The target is an ATP-dependent DNA ligase family profile domain-containing protein from Streptomyces, possibly just one domain of it. The site combines a stretch of strand and nearby loops with a neighbouring helical surface, and the binder is a nanobody.

Target sequence: MKLDGHRMIMWRTGDGVRLQARSGRYVTAAWGDLALASYHHLPAGTVLDGKAVIATEDGRISFEAAQARAASSPTRAHRLAAQRPAHYIAFDALQLPSGNVRPRPYTERRAALLNLLAELPANTPIQAVSATTDRDTAFTWYNTLHKHGCLRTTAVSRKERGG

Starting nanobody: QVQLVESGGGLVQAGGSLRLSCTASGRTSSLNDMAWFRQAPGKEREFLATVSLSDGSTYYMDSVKGRFTISRDKGKNTVYLQMDSLKPEDTAVYYCTAIEITDYAEFYWGQGTQVTVSS

Co-folded model of the target and the binder:
Amino acid sequence: MKLDGHRMIMWRTGDGVRLQARSGRYVTAAWGDLALASYHHLPAGTVLDGKAVIATEDGRISFEAAQARAASSPTRAHRLAAQRPAHYIAFDALQLPSGNVRPRPYTERRAALLNLLAELPANTPIQAVSATTDRDTAFTWYNTLHKHGCLRTTAVSRKERGG
Amino acid sequence: QVQLVESGGGLVQAGGSLRLSCTASGRTSSLNDMAWFRQAPGKEREFLATVSLSDGSTYYMDSVKGRFTISRDKGKNTVYLQMDSLKPEDTAVYYCTAIEITDYAEFYWGQGTQVTVSS
Repeated sequence: MKLDGHRMIMWRTGDGVRLQARSGRYVTAAWGDLALASYHHLPAGTVLDGKAVIATEDGRISFEAAQARAASSPTRAHRLAAQRPAHYIAFDALQLPSGNVRPRPYTERRAALLNLLAELPANTPIQAVSATTDRDTAFTWYNTLHKHGCLRTTAVSRKERGG
Repeated sequence: QVQLVESGGGLVQAGGSLRLSCTASGRTSSLNDMAWFRQAPGKEREFLATVSLSDGSTYYMDSVKGRFTISRDKGKNTVYLQMDSLKPEDTAVYYCTAIEITDYAEFYWGQGTQVTVSS
């Protein structure tokens, strides 16, 4: 499944958060809403791989909004975050409080990711990617979450599948 | 360097109210948000609520939504936590934090203020 968004590594350290694009560049200032969510909801020592996504007012995932956020000055990015908050859709867990899990099989890392995120409140802007690769299913899931702010419908129901 | 001073804690009966305050001082122009956390004896630290210092927008954990209100004093780096309908389960040390976001989102912490809710 491909989601229209910005690929980034989410590092939740002991005293803070770092967001890093696949290029290696730090993008934390553009995604302050996700940095706050990471610090508030994830245990220290967690490193996730995923994408930042932004929905428009009609609930569709917008690559253009994500690009506009990523290209913005810190001040403009903060205003954009208030208007259209980002969600982080995690594909993988690279590190957990117990240690680096990159060497483990993907199925084990996926299971750990799902267990980690299952403890979070339903409206948390950090969620696991659905096991379904259907684009329409991903749109429906984001539209439901964004419009109502309370339910994670498809990502939770797919936790028994790997990769 | 940022220093945070909390006040307003104390002993209150169940069903009562308290208002906590926190003032940030020092190098405050780069702060983005201020927030409240708490830690009950034997439990992990729990995030409660945050407020943006730029536009006043707020976010609350479900556990306190409707009972607690975070607010700020415009033009000052002071935030408040109004706590209503207090329960014994709200007994904890309450911590103010300030958040600075550059390449790294860094959290500064106050010393904490004790809130004790008796039945």

All structures and outcomes here come from computed predictions of the interface, not from measurements. Residues are numbered sequentially along each chain. Every swap is made in the nanobody and judged against the baseline, the best design so far. CDR1, CDR2 and CDR3 are the nanobody's three binding loops.

## Trial 1: position 54

Q: What happens on swapping serine 54 to alanine in CDR2?

A: The modelled interface holds steady. Ser54 hydrogen-bonds to the target's His78, whereas alanine, with no hydroxyl, simply rests against it. That bond appears dispensable, but with nothing gained, the baseline keeps serine.

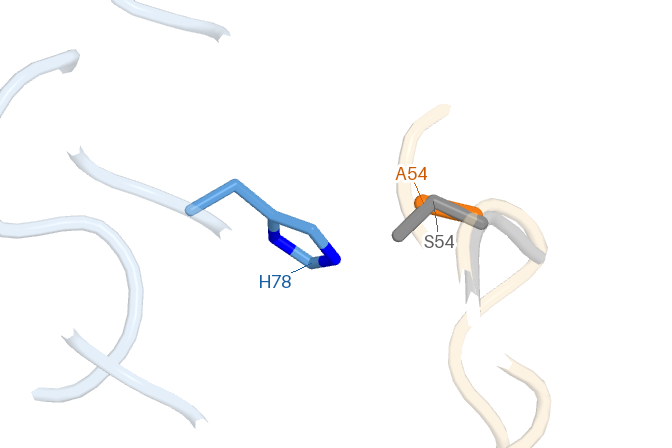
Serine 54 to alanine beside target His78, with the old side chain gray, the new one orange and the target blue. These views use one predicted model apiece and draw its polar contacts as dashes; only those that persist from model to model count as bonds in the text.

## Trial 2: positions 54 and 103

Q: How does serine 54 to isoleucine fare alongside aspartate 103 to lysine in CDR3?

A: The modelled interface deteriorates, and both swaps are dropped. Asp103 lies against target Tyr26 and makes a backbone hydrogen bond to target Thr28. The variant cannot be placed reliably, so its contacts are unknown. Either the reversed charge at 103 or the added bulk at 54 could be responsible.

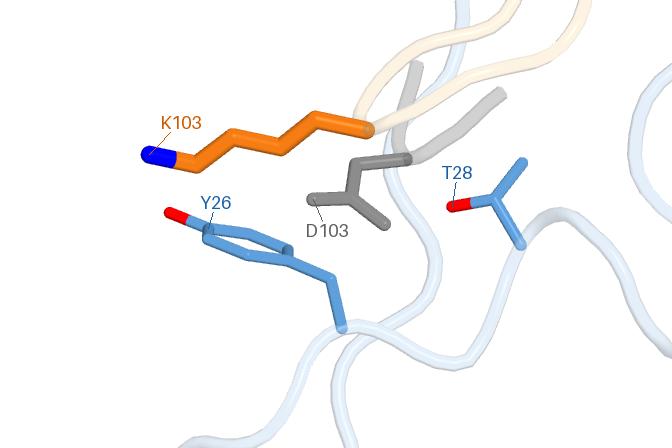
Aspartate 103 to lysine, with target Tyr26 and Thr28.

## Trial 3: positions 55 and 104

Q: What comes of aspartate 55 to proline in CDR2 and tyrosine 104 to glutamine in CDR3?

A: The modelled interface deteriorates, so the baseline stands. Asp55 only grazes target Ala82, but Tyr104 hydrogen-bonds to the target's Thr13, Asp15 and Gly16 backbone while lying along Gly16, Val17 and Arg18. No dependable arrangement emerges for the variant. Losing the tyrosine is a plausible cause, though proline may also distort CDR2.

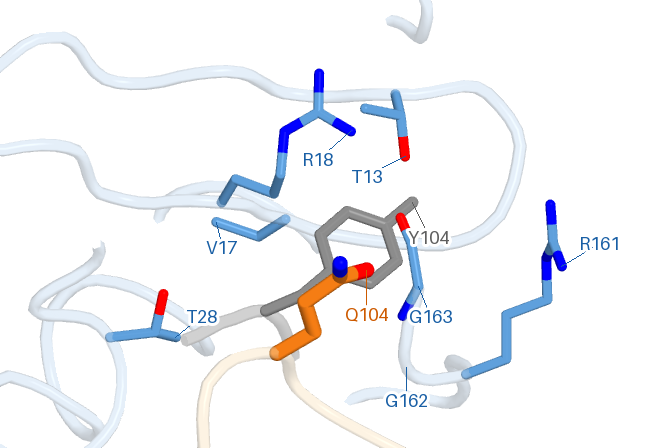
Tyrosine 104 to glutamine, with target residues including Thr13, Val17 and Arg18.

## Trial 4: position 102

Q: What does threonine 102 to tyrosine do in CDR3?

A: It makes the modelled interface deteriorate, and threonine stays. Thr102 shares a backbone-to-backbone hydrogen bond with target Ala29. Tyrosine could in principle make the same bond, yet the variant's placement is uncertain. Perhaps the large ring disturbs the loop's fit.

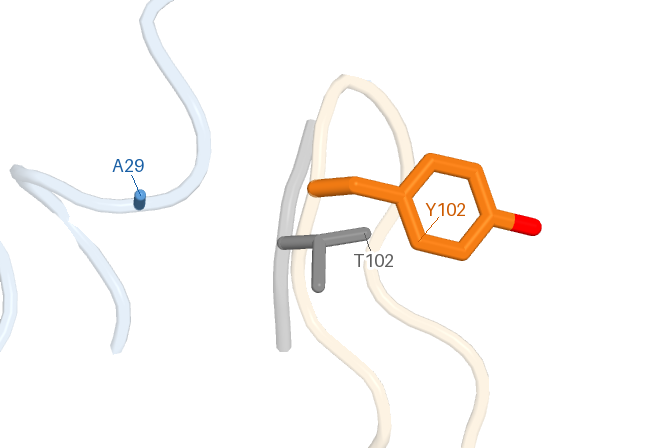
Threonine 102 to tyrosine, with target Ala29.

## Trial 5: positions 33 and 57

Q: What follows from aspartate 33 to tyrosine in CDR1 and serine 57 to threonine in CDR2?

A: The modelled interface improves, and both swaps enter the baseline. Asp33 only brushes target Leu36 and His78, whereas Tyr33 sits against His78 and hydrogen-bonds to the backbone of target Pro74. Ser57 has no consistent partner, but Thr57 meets target His78 and Arg79, its backbone hydrogen-bonding to His78.

Nearby, the binder's Ser52 now nestles against His78, and its Asp55 forms a salt bridge with Arg79. Fuller coverage of this helix probably explains the gain, though neither swap can be credited alone.

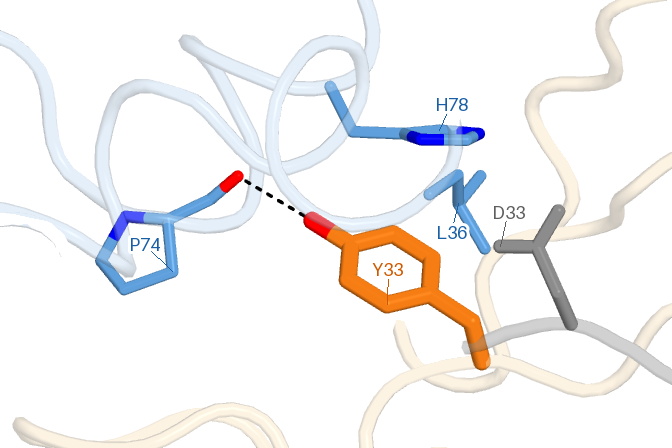
Aspartate 33 to tyrosine, with target Leu36, Pro74 and His78.

## Trial 6: positions 54 and 104

Q: How does the design respond to serine 54 to glutamine and tyrosine 104 to valine?

A: Its modelled interface deteriorates, and neither swap is kept. In this baseline Ser54 hydrogen-bonds to target Thr75, which glutamine hardly contacts. Valine retains only Tyr104's contact with target Arg18, losing the hydrogen bonds and the remaining packing. An unfavourable approach between binder Glu106 and target Asp15 also disappears, evidently without making up the difference. Suspicion again falls on losing the tyrosine.

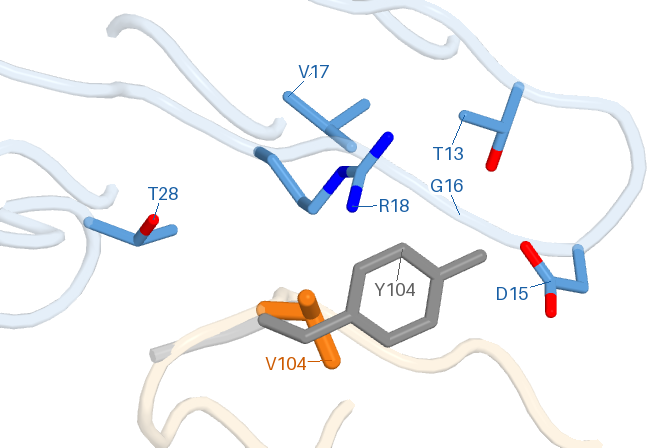
Tyrosine 104 to valine, with target Thr13, Asp15, Gly16, Val17 and Arg18.

## Trial 7: position 103

Q: What is the effect of aspartate 103 to glutamine alone?

A: The modelled interface deteriorates, so aspartate remains. Its contacts with target Tyr26 and Thr28 give way to an arrangement too uncertain to interpret. Although Asp103 hydrogen-bonds through its backbone, its side chain matters, possibly because its short length or negative charge helps position the loop.

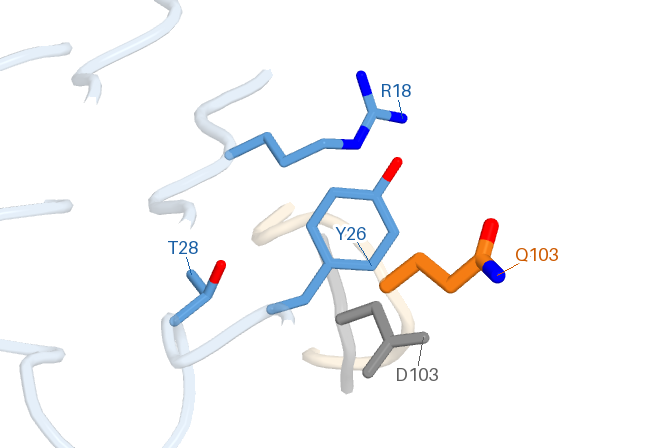
Aspartate 103 to glutamine, overlaid on the earlier design's pose, with target Arg18, Tyr26 and Thr28.

## Trial 8: positions 33 and 57

Q: What about tyrosine 33 to tryptophan with threonine 57 to tyrosine?

A: The modelled interface is about as good as before, and the baseline is unchanged. Trp33 stays against target His78 and hydrogen-bonds to it instead of Pro74. Tyr57 keeps contact with target Arg79 but gives up His78. Together, the larger rings rearrange contacts without a net benefit.

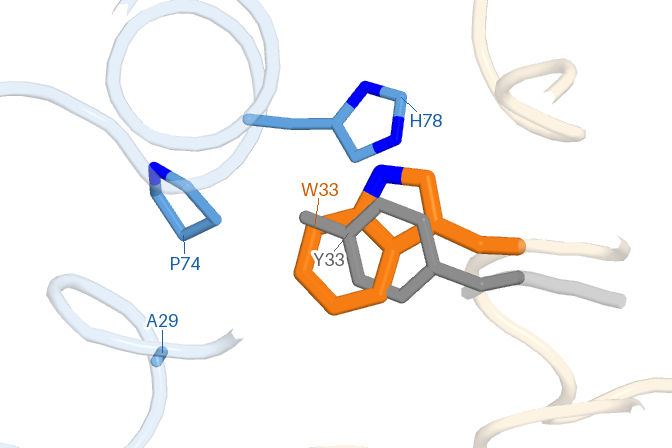
Tyrosine 33 to tryptophan, with target Ala29, Pro74 and His78.

## Trial 9: position 106

Q: What does glutamate 106 to arginine do in CDR3?

A: The modelled interface improves, and Arg106 is carried forward. Glutamate puts a negative charge near the target's negative Asp15, whereas arginine forms a salt bridge with it. This is the only swap, so turning repulsion into attraction is the likely explanation.

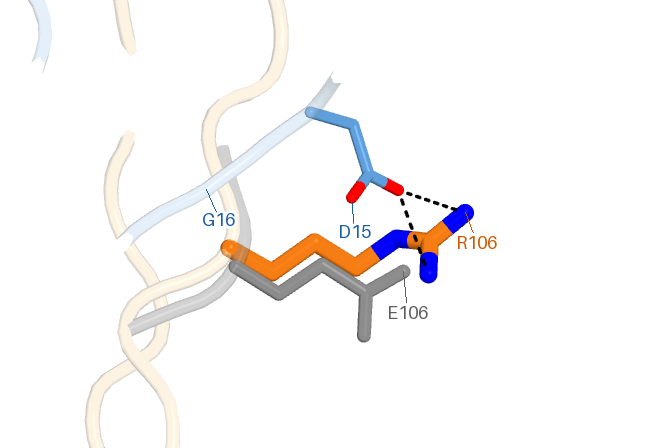
Glutamate 106 to arginine, with target Asp15 and Gly16.

## Trial 10: position 51

Q: How does valine 51 to isoleucine fare in CDR2?

A: Little changes in the modelled interface, and valine stays. Val51 just skims target His78, and isoleucine makes no lasting contact. This peripheral position seems to accept either hydrophobic side chain.

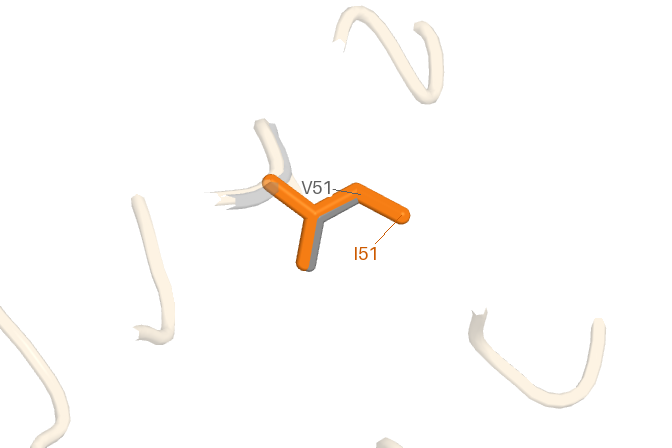
Valine 51 to isoleucine, with the old binder overlaid on the new pose and no target residue near enough to draw.

## Trial 11: positions 101 and 104

Q: What comes of isoleucine 101 to threonine and tyrosine 104 to arginine, both in CDR3?

A: The modelled interface deteriorates sharply, and both are discarded. In the baseline, Ile101 rests on target Thr28 and Ala29, while Tyr104 holds the target segment from Thr13 to Arg18. The variant has no trustworthy placement. Threonine offers less hydrophobic surface, and arginine might be repelled by target Arg18, but their effects cannot be separated.

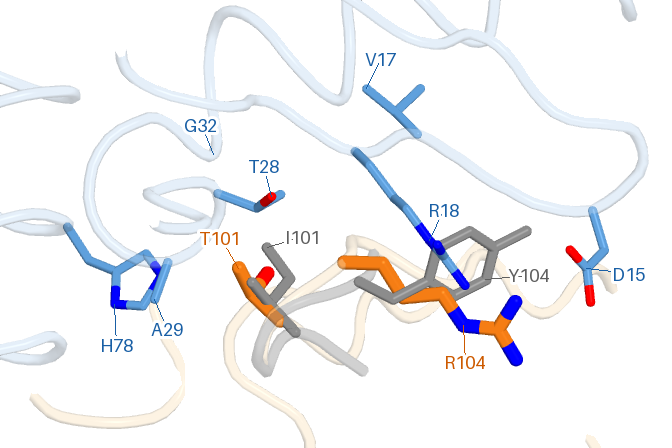
Tyrosine 104 to arginine and isoleucine 101 to threonine, with target residues including Asp15, Arg18, Thr28 and Ala29.

## Trial 12: positions 33 and 58

Q: What happens with tyrosine 33 to valine and, in CDR2, threonine 58 to alanine?

A: The modelled interface improves greatly, making this the new baseline. Tyr33, which by now both touches and hydrogen-bonds to target His78, gives way to a valine that scarcely reaches it. Position 58 grazes target Ala82 before and after, and binder Arg106 adds packing against target Asp15. These contacts do not explain so large a gain, and either swap could contribute.

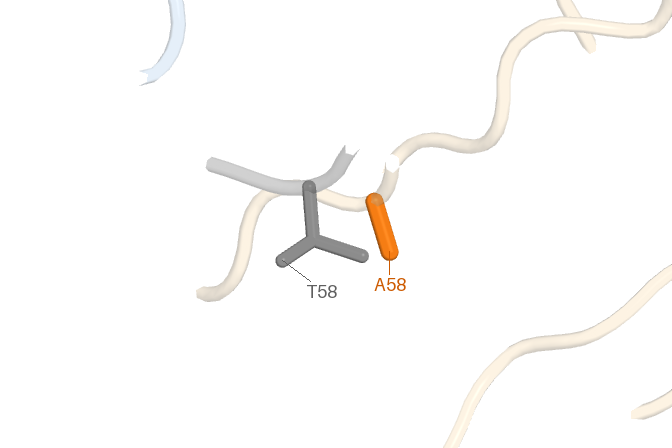
Threonine 58 to alanine, with no target residue close enough to show.

## Trial 13: position 107

Q: What is the effect of phenylalanine 107 to tyrosine in CDR3?

A: The modelled interface deteriorates severely, so phenylalanine is retained. Both residues pair with the backbone of target Asp15 and lie against target Leu36 and Tyr39. However, the nanobody shifts, and its Thr57 gains a backbone hydrogen bond to target His78. The contacts offer no clear cause, though the added hydroxyl may be hard to accommodate in this largely nonpolar spot.

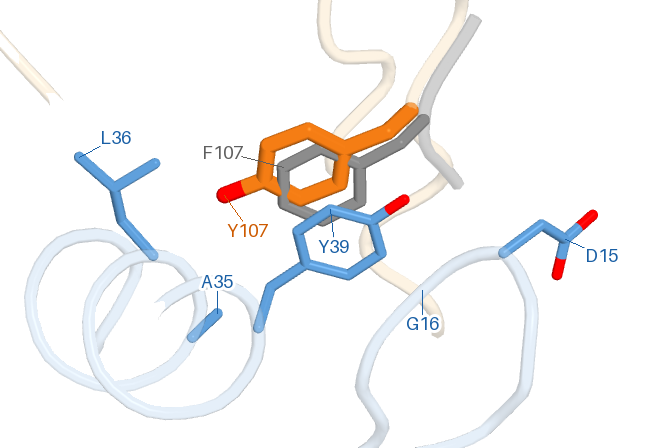
Phenylalanine 107 to tyrosine, with target Asp15, Gly16, Ala35, Leu36 and Tyr39.

## Trial 14: positions 33 and 54

Q: Where do valine 33 to glutamine and serine 54 to glycine lead?

A: The modelled interface comes out roughly level, and neither is adopted. Gln33 contacts and hydrogen-bonds to target His78, while Gly54 loses serine's bond to target Thr75. The nanobody also moves, bringing its Tyr59 against His78. The gains and losses may cancel, or each may matter little.

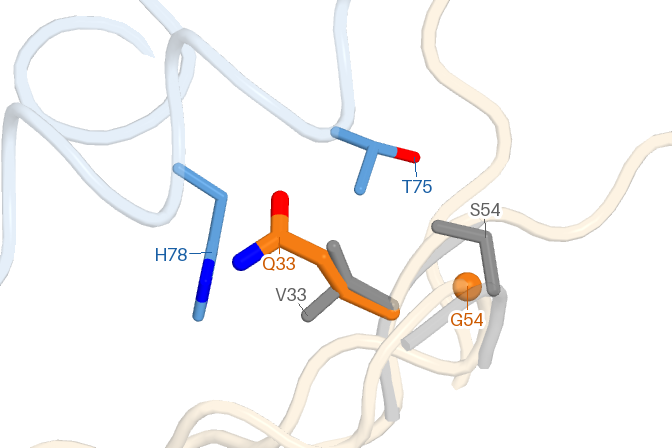
Valine 33 to glutamine and serine 54 to glycine, with target Thr75 and His78.

## Trial 15: positions 103 and 105

Q: What follows from aspartate 103 to glutamate and alanine 105 to glycine in CDR3?

A: The modelled interface deteriorates steeply, leaving the baseline in place. Asp103 contacts target Tyr26 and Thr28, and Ala105 pairs backbone to backbone with target Val17. The variant's contacts cannot be read with confidence. Glycine may loosen the paired segment, and glutamate may be too long despite keeping the charge.

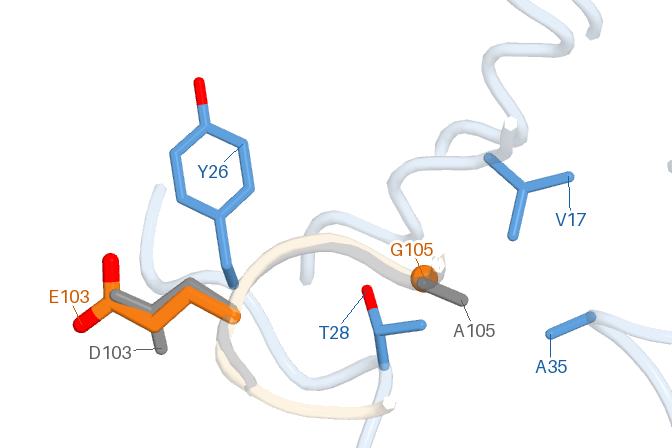
Alanine 105 to glycine and aspartate 103 to glutamate, with target Val17, Tyr26, Thr28 and Ala35.

## Trial 16: positions 101 and 105

Q: How do isoleucine 101 to tryptophan and alanine 105 to valine fare?

A: Together they make the modelled interface deteriorate, and both are set aside. Ile101 touches target Thr28 and Ala29, whereas tryptophan hydrogen-bonds to the Ala29 backbone and spreads over target Ala29, Gly32, Pro74 and His78. Val105 keeps the backbone bond to target Val17 and adds contact with target Thr28 and Ala35.

Yet the nanobody is displaced, and although its Phe107 now meets target Gly16, its Tyr104 loses the bond to that residue's backbone. The extra bulk may buy new contacts at the expense of the existing fit.

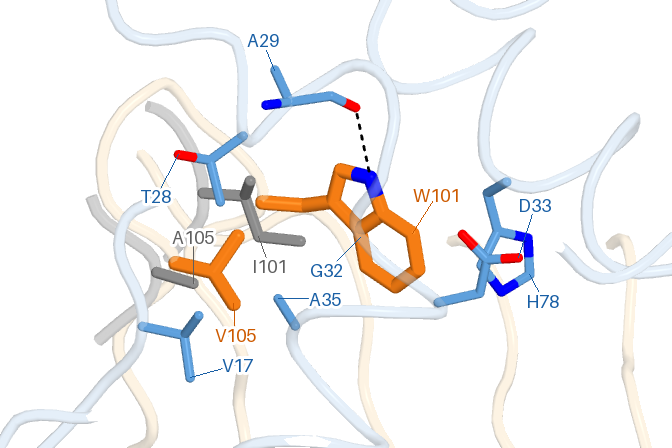
Isoleucine 101 to tryptophan and alanine 105 to valine, with target residues including Val17, Thr28, Ala29, Gly32, Ala35 and His78.

## Trial 17: positions 30 and 54

Q: What about serine 30 to isoleucine in CDR1 with serine 54 to alanine?

A: The modelled interface stays much the same, so the baseline holds. Neither residue at 30 engages the target consistently, and Ala54 replaces the hydrogen bond to target Thr75 with simple contact. Binder Phe107 picks up target Gly16, while binder Ile101 loses target Thr28. Again, the hydroxyl at 54 seems optional.

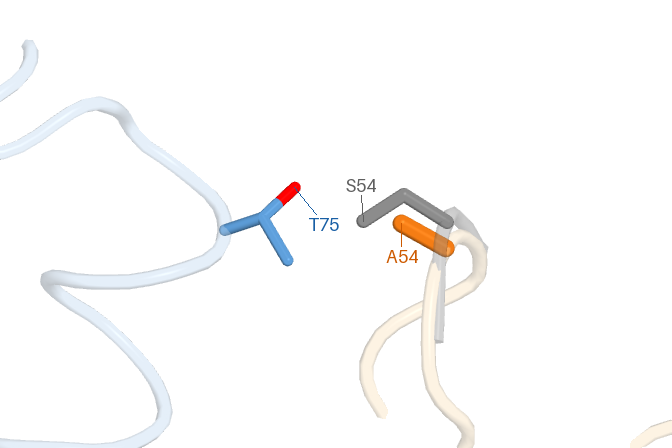
Serine 54 to alanine, with target Thr75.

## The resulting design

The best design is the baseline from trial 12, whose modelled interface is confidently predicted and far better than the starting one. Its net swaps are aspartate 33 to valine, serine 57 to threonine, threonine 58 to alanine and glutamate 106 to arginine.

Final nanobody: QVQLVESGGGLVQAGGSLRLSCTASGRTSSLNVMAWFRQAPGKEREFLATVSLSDGTAYYMDSVKGRFTISRDKGKNTVYLQMDSLKPEDTAVYYCTAIEITDYARFYWGQGTQVTVSS

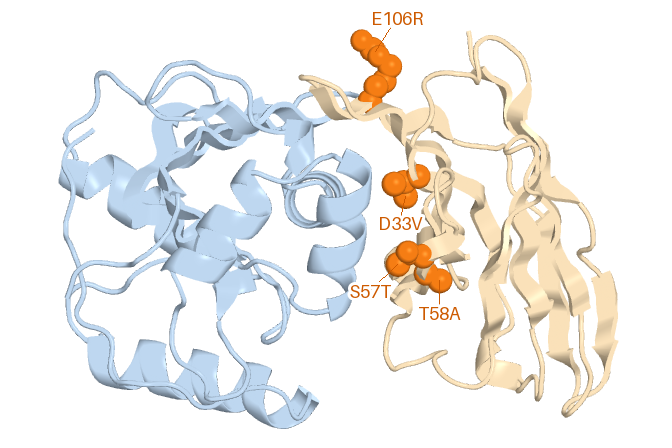
The whole final complex, with the target pale blue, the binder pale orange and side chains that differ from the start as orange spheres.

## What this target wants from a binder

The predictions favor a CDR3 whose backbone pairs with target Val17 and Asp15 through binder Ala105 and Phe107. They prefer a short acidic side chain at 103, a positive charge at 106 facing Asp15, and a ring without a hydroxyl at 107. Tyrosine appears to suit 104 by combining packing with hydrogen bonds, although it is only ever replaced alongside another swap.

On the helical surface, the favored design sets binder Thr57 against target His78 and Arg79, with binder Asp55 bridging to Arg79. Its framework residues Phe37, Phe47 and Trp109, all untested, meet target His40, Leu36 and Tyr39 respectively. The compact binder residues Val33 and Ala58 are favored as a pair, while 30, 51 and 54 allow some variation, with small side chains the safer choice at 54.

In the binder, the predictions argue against a negative charge at 106, tyrosine at 102 or 107, and replacing Asp103 or Tyr104. Paired swaps also suggest keeping the moderately sized, hydrophobic Ile101 and the small Ala105, even when bulkier residues offer more contacts.